# A nanobody interface with a Lachnospiraceae anti-sigma factor antagonist

The starting design was a nanobody that laid its three complementarity-determining regions (CDRs) across a largely helical face of an anti-sigma factor antagonist from Lachnospiraceae.

Target sequence: MEISEKTVGEVIQLSVSGNVDSISSSDLQQHILTAFQKKKNIVIDFSNVRYMSSAGLRALLLGQKTAMSKGGTLKLIHVQESVMSVFITAGFDKLLSIEL

Starting nanobody: QVQLVESGGGLVQAGGSLRLSCGASGTIDDDTLLGWYRQASGKQRELVASIFGEELTGYADSVKGRFTISRDNAKNTVYLQMNSLKPEDTAVYYCKAVDLGPDPRPIYWGQGTQVTVSS

Folding the sequences together gives this model.
């Protein structure tokens, strides 16, 4: 799994590529937390992600809690249907801001 | 392993309130994603509200501002406070737990409790 970071104004965009499995999810969580140390509005691009583990879901939920505590936002964009299906099945889709 | 039992359903007039409870046998922790779903006759089961931890909540648009999900970890219980009830809220309400610890993630459902809102 690879993560690249781009700052556009007051927003940090994280582009994730590859599987978010039980091993790589801790790296995702670290990148989200580090991004929130720099800016309070984070966008995560999932266009190249087809798999999301339970640990990946937890990393995103903890990221959302961090956004709330900083008065900022976390937004998921370009979520593929395979990952969106996991979000819906878990009851996750109303807990975060998700744009396809 | 978790068993979920809903209670608090019943018949209520439009504009009234009900509080649903979902008691869990087994461990519910901060890694458990909890939710309430409902199924009206002839319709698909739909998400009503979700909670992760104590503060991260989400709601279906049709219930925002009227329903509140909460949890009490000491009592191993999740609640749904339903205010300003409408006839279209009539459904069987189900409690759901998703354990985000393992993969594949276990999903648990309660048996449901009927809510009927009369005009």
């Amino acid at each position: 799994m690879e993560i690249s970071e781009k700052t556009v104004g007051e927003v940090i965009q994280l582009s994730v590529s590859g599987n978010v499995d039980s091993i790589s999810s801790s790296d995702l969580q670290q990148h989200i937390l580090t991004a929130f140390q720099k800016k309070k509005n984070i966008v995560i691009d999932f266009s190249n992600v087809r798999y999301m583990s339970s640990a990946g879901l937890r990393a995103l939920l903890l990221g959302q809690k961090t956004a709330m505590s900083k008065g900022g936002t976390l937004k998921l964009i370009h979520v593929q249907e395979s990952v969106m299906s996991v979000f819906i099945t878990a009851g996750f889709d109303k807990l975060l801001s998700i744009e396809l | 392993q978790v068993q979920l039992v809903e209670s608090g359903g019943g018949l209520v007039q439009a504009g009234g309130s009900l509080r649903l409870s979902c008691g869990a046998s087994g461990t519910i922790d901060d890694d458990t994603l909890l939710g309430w779903y409902r199924q009206a006759s002839g319709k698909q089961r739909e998400l009503v509200a979700s909670i992760f931890g104590e503060e991260l909540t989400g709601y279906a648009d049709s219930v925002k501002g009227r329903f509140t999900i909460s949890r009490d970890n000491a009592k191993n219980t999740v609640y749904l406070q339903m205010n300003s009830l409408k006839p279209e809220d009539t459904a069987v309400y189900y409690c759901k737990a998703v354990d985000l610890g393992p993969d594949p993630r276990p999903i648990y459902w309660g048996q449901g409790t009927q809510v009927t809102v009369s005009s």

Numbering is sequential along each chain and follows no antibody scheme. CDR3 met target S54, L57 and R58 and reached across to target T89 and A90. CDR2 covered target L61, Q64, K65 and L95, while CDR1 touched target R58, A90 and L95. All structures and binding effects described here came from computation rather than measurement. Each round modified the best design so far, called the incumbent.

## Facing the target's K94 and L95

Round 1 combined L33I and G58R. Binder L33 had rested on target A90 and L95, while G58 only grazed target K94 and L95. Binding was predicted to deteriorate sharply. I33 now met target L61 and L95, and the new arginine hydrogen-bonded to the backbone of target K94, but binder L47 and S50 lost their contacts with target G91. Either substitution could have displaced them.

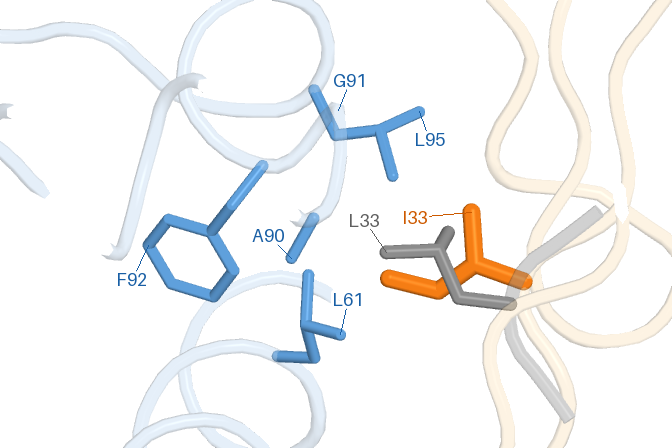
L33I beside target L61, A90 and L95, with the old side chain gray, the new one orange and target residues blue. Here and below, any dashes link polar atoms that lie close in one sampled model; only those that persist from model to model count as bonds in the text.

Round 2 tested G58Y alone, at the same lightly contacting glycine. Computed affinity went steeply down. The tyrosine lay against target K94, but the same contacts with target G91 disappeared, and binder L33 left target A90. A bulky side chain here probably kept the two surfaces from settling together.

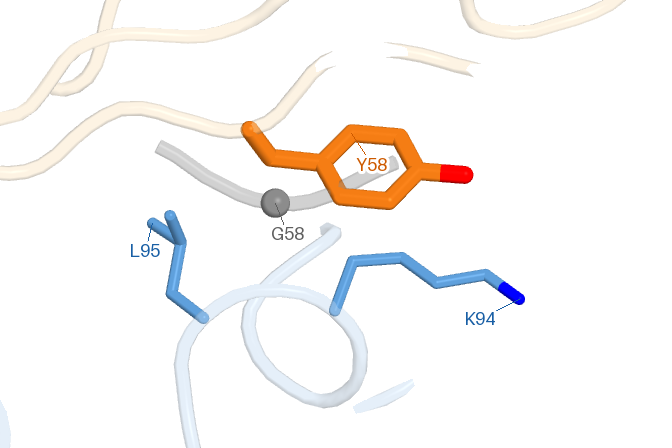
G58Y beside target K94 and L95.

## CDR3 and its neighbours along the target's S54–L61 stretch

Round 3 introduced D31F, S50D, L100F and I107N. Binder D31 had touched target R58, S50 had bonded to the backbone of target G91, L100 had lain on target L57 and R58, and I107 had brushed target T89. In the model, the set disfavored complex formation. F31 found target L62 and F100 spread to target L61 and F92, yet D50 lacked the serine's hydrogen bond and N107 made no stable contact. A carboxylate against target L95 may have outweighed the added packing.

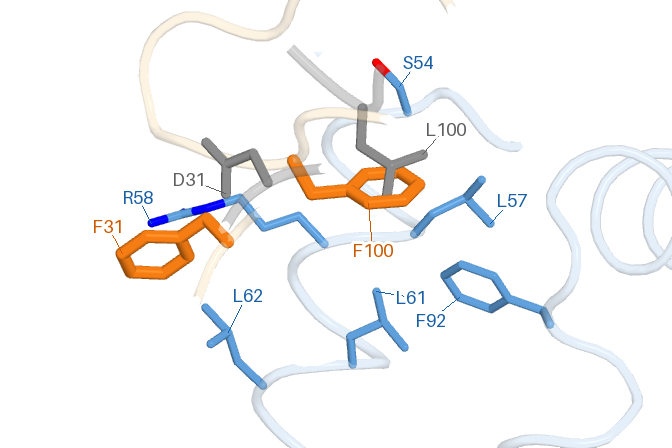
L100F and D31F among target L57, R58, L61, L62 and F92.

Round 4 paired I51M with D103N. Binder I51 had scarcely reached target L95, whereas D103 had sat against target S53 and bonded to both the backbone and side chain of target S54. The mutant was expected to bind less avidly than the incumbent. M51 had no lasting contact, and N103 turned to target Y51. Aspartate often suits the exposed backbone amides at the start of a helix, so losing its charge plausibly mattered.

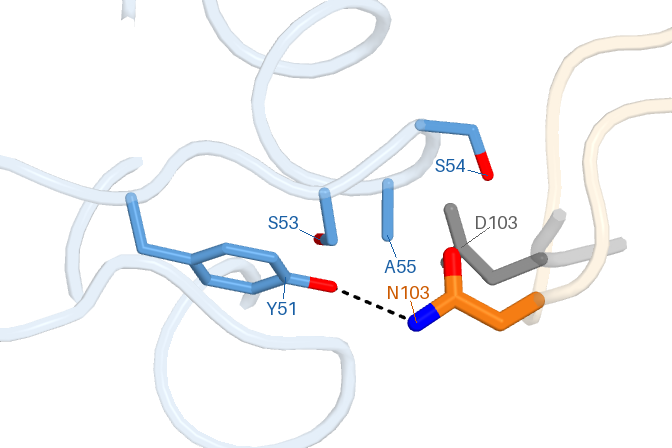
D103N near target Y51, S53, S54 and A55.

Round 5 brought together L33K, G58R, K96Y and G101L. Binder L33 and G58 had bordered target L95, K96 had bonded to the backbone of target T89, and the G101 backbone had bonded to target R58. The predicted consequence for complex formation was a large loss. No reliable binding geometry emerged, so contacts could not identify the cause, although placing lysine on a nonpolar patch was one possibility.

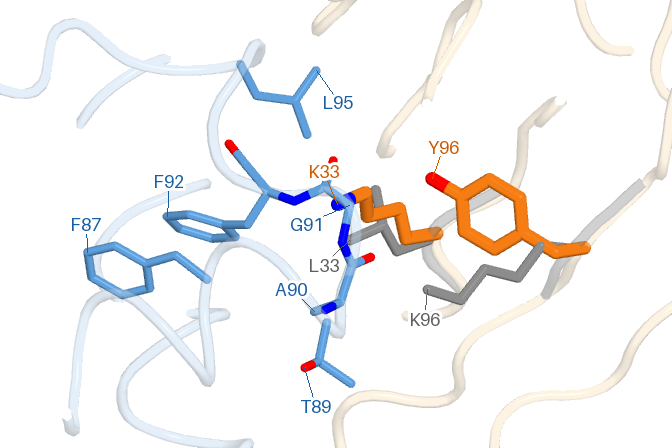
L33K and K96Y, overlaid on the earlier design's pose, near target T89, A90 and L95.

## CDR2 against the target's L61–M68 stretch

Round 6 made L56F, at a binder leucine nestled among target L61, Q64, K65 and L95. Modelled binding deteriorated markedly. The ring exchanged target K65 for M68, and binder V98 and L100 lost contacts in CDR3, suggesting that the extra bulk had shifted the whole nanobody.

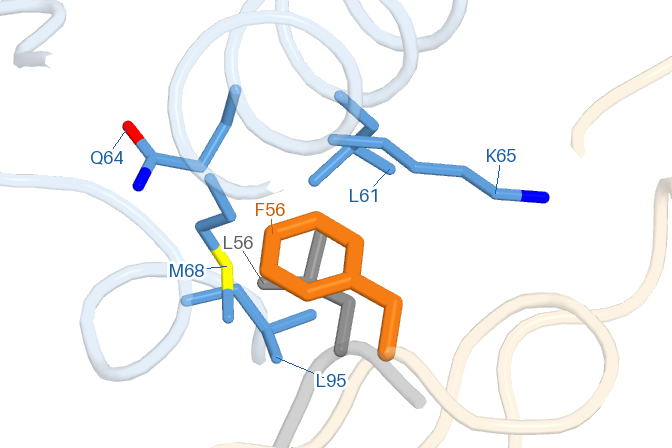
L56F among target L61, Q64, K65, M68 and L95.

Round 7 tested F52N, replacing a binder ring that leaned on target L61. Predicted affinity dropped far below the incumbent's. Asparagine hardly reached that leucine, and a small polar amide was probably a poor replacement for a broad hydrophobic surface.

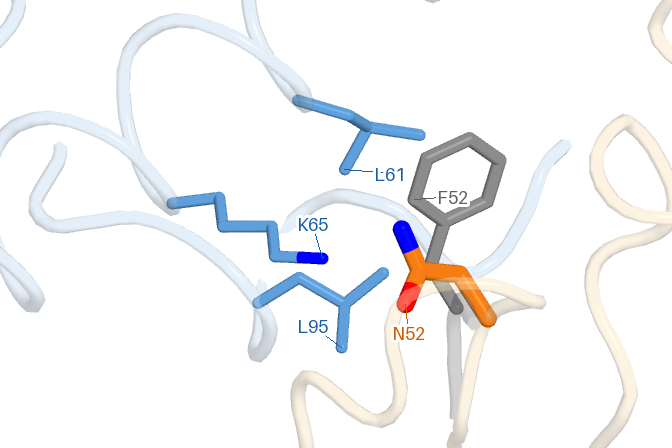
F52N beside target L61, K65 and L95.

Round 8 returned to the leucine between target L61, Q64, K65 and L95 with L56Y. The substitution was predicted to strongly disfavor complex formation. Tyrosine lay only against target M68, apparently too large for the space that leucine had filled.

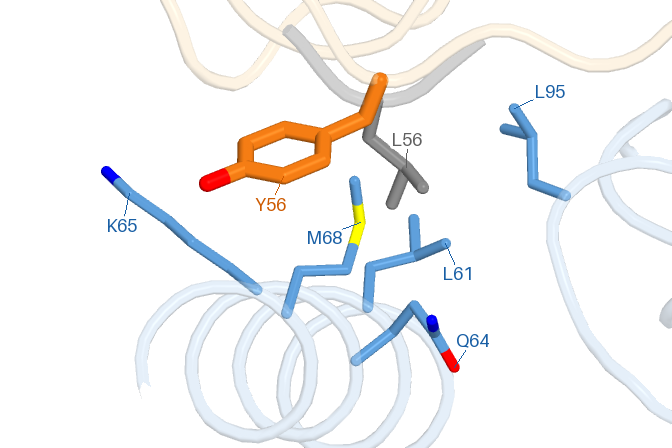
L56Y with target L61, Q64, K65, M68 and L95.

Round 9 placed a positive charge at the same site with L56R. This mutant was expected to bind far less avidly than the incumbent. It could not be positioned with confidence, leaving only the inference that a long, charged side chain fitted badly among the target's leucines and K65.

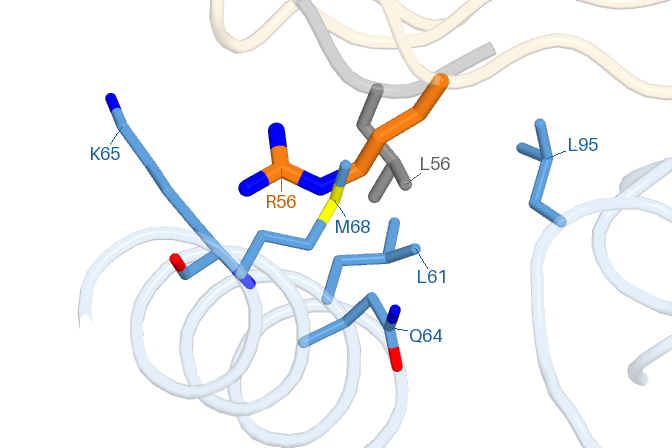
L56R with target L61, Q64, K65, M68 and L95.

Round 10 coupled L56I, again at that site, with R105Y. Binder R105 had bonded to target S54 and the backbone of target M52 while touching target L57. The computed effect on complex formation was negligible. I56 kept all the leucine's partners, and Y105 traded the hydrogen bonds for packing against target S54 and L57. Position 56 seemed to accept a leucine-sized aliphatic group, though opposing effects could have cancelled.

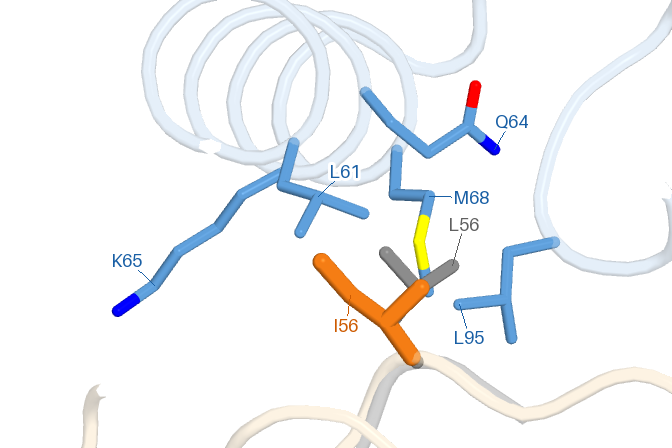
L56I among target L61, Q64, K65 and L95.

## Between the target's S54 and A90

Round 11 made P102Y, at a binder proline whose backbone bonded to target S54. Predicted binding improved, and the variant became the incumbent. Y102 kept that bond without adding a side-chain contact, so its contacts did not explain the gain. Removing proline's constraint may have let CDR3 settle more comfortably.

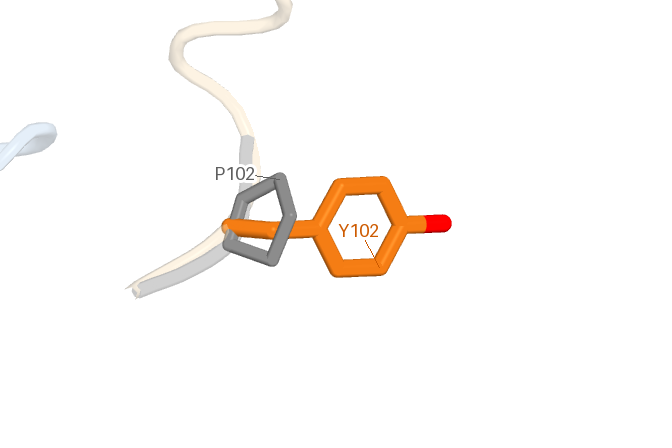
P102Y, with no target residue close enough to be drawn.

Round 12 combined L33F and F52A. Binder L33 had contacted target A90 and L95, and F52 by now touched both target L61 and K65. Computed affinity went down. F33 added target G91 and A52 kept only target L61, while binder S50 lost its hydrogen bond. A ring at position 33 apparently could not stand in for the one removed from position 52.

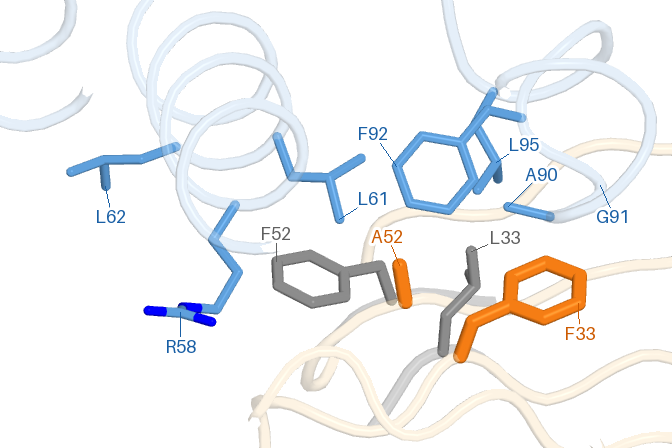
L33F and F52A near target L61, A90, G91 and L95.

Round 13 introduced D31E, I51T, D103F and R105N. In the incumbent, D31 formed a salt bridge with target R58, I51 skimmed target L95, and both D103 and R105 bonded to target S54. The combination was modelled as strongly disfavoring complex formation. E31 and T51 behaved like their predecessors, but F103 made no hydrogen bonds and N105 kept only the bond to target S54. The CDR3 changes were thus the likelier causes.

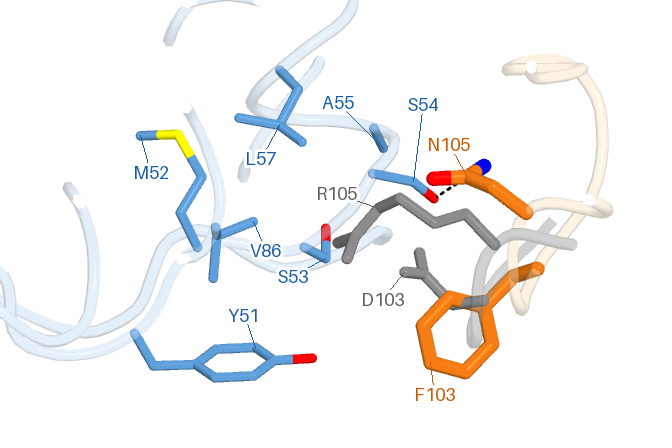
D103F and R105N near target M52, S53, S54 and L57.

Round 14 paired L33V with R105F. Binder L33 had rested on target A90 and L95, and R105 had engaged target M52, S54 and L57. The mutant was expected to bind more avidly, and both substitutions were carried forward with P102Y. V33 made only glancing contacts, whereas F105 settled among target L57, V86, T89 and A90. Covering this mostly nonpolar patch probably repaid the lost hydrogen bonds, although neither substitution was tested alone.

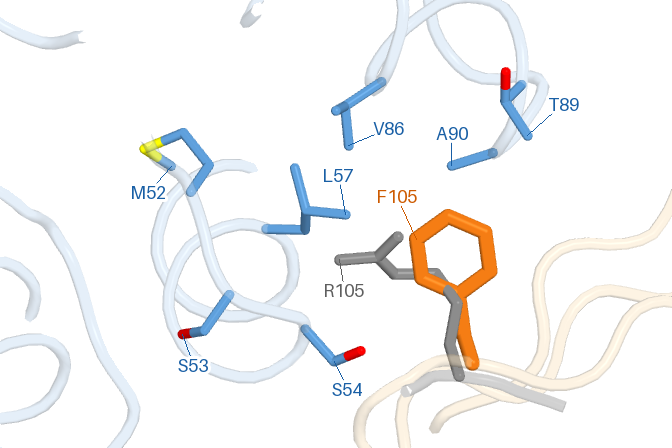
R105F among target S54, L57, V86, T89 and A90.

## The interface rim and the target's R58

Round 15 combined D29S, G53S, E55D and T57A. Binder D29 and G53 had no stable contacts, E55 grazed target M68, and T57 grazed target K94 and L95. The predicted consequence was a gain in binding, and all four entered the incumbent. S29 remained free, while S53, D55 and A57 only brushed target K65, M68 and L95, respectively. Binder D31 lost its salt bridge and F105 left target A90, so the contacts offered no clear explanation.

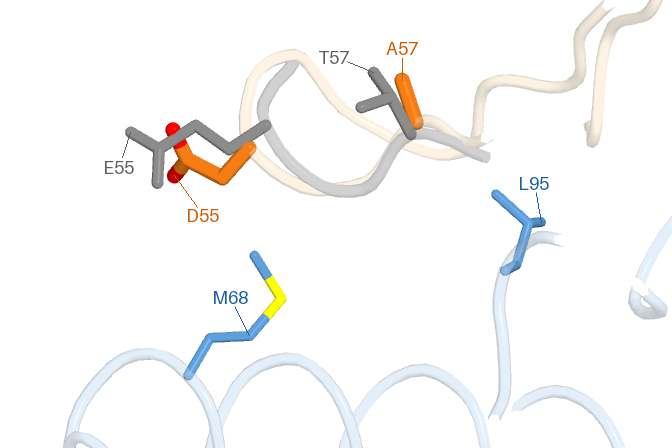
T57A and E55D near target M68 and L95.

Round 16 tested L100P. Binder L100 had lain against target L57, R58 and F92, with a backbone hydrogen bond to that arginine. Binding was predicted to deteriorate severely. Proline retained only faint contacts and lost the bond, probably because its short ring could not reach the hydrophobic patch and it restricted the backbone.

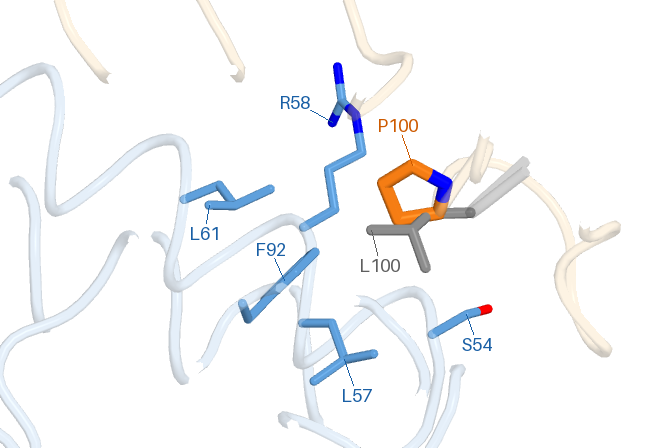
L100P near target S54, L57, R58 and F92.

Round 17 made D31E, at a binder aspartate that touched target R58. Computed affinity stayed about level, and the incumbent was retained. The longer glutamate restored the salt bridge, but such pairs often yield little when they compete with water.

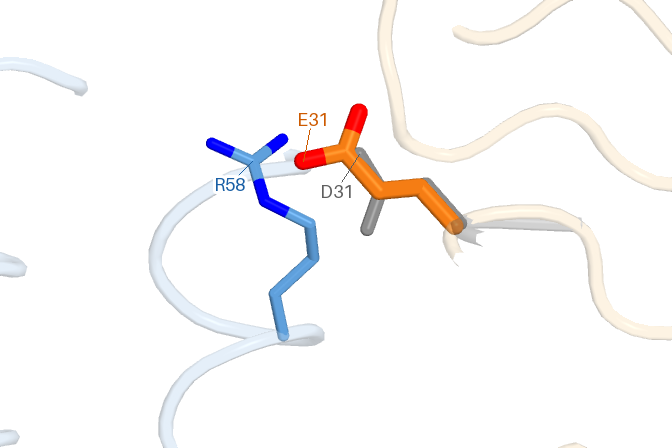
D31E beside target R58.

## The interface as a whole

The best design came from round 15 and carried D29S, L33V, G53S, E55D, T57A, P102Y and R105F. It had a confidently modelled interface and was predicted to bind far better than the starting nanobody.

Final nanobody: QVQLVESGGGLVQAGGSLRLSCGASGTISDDTVLGWYRQASGKQRELVASIFSEDLAGYADSVKGRFTISRDNAKNTVYLQMNSLKPEDTAVYYCKAVDLGYDPFPIYWGQGTQVTVSS

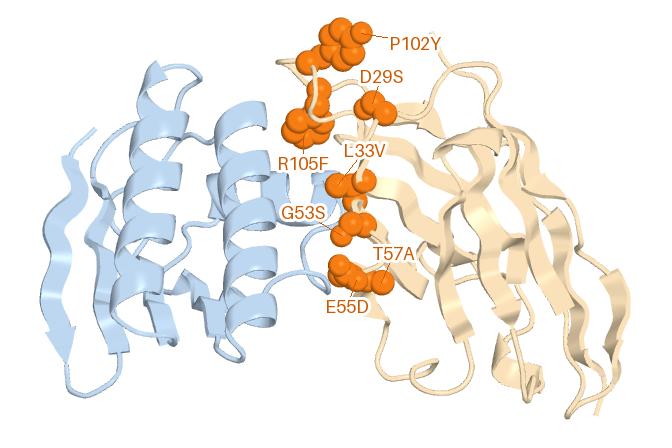
The final complex, with the target pale blue, the binder pale orange and side chains that differ from the start as orange spheres.

The predictions favored hydrophobic side chains of matched size: binder F52 against target L61, leucine or isoleucine at binder position 56, and binder L100 against target L57, R58 and F92. They also favored binder F105 over target L57, V86 and T89, at least alongside binder V33. Around this packing, the preferred design kept hydrogen bonds from binder S50 and K96 to the target backbone, backbone bonds from binder positions 100 and 102, and binder D103 beside target S54. Tyrosine was preferred to proline at position 102, and either acidic residue served at position 31.

On the binder, the predictions argued against bulk at position 58, aromatic rings or arginine at 56, small side chains at 52 and proline at 100. Replacing binder D103 also fared poorly, though it was tried only in combinations. Added contacts alone did not ensure better predicted binding, particularly when existing ones were lost elsewhere.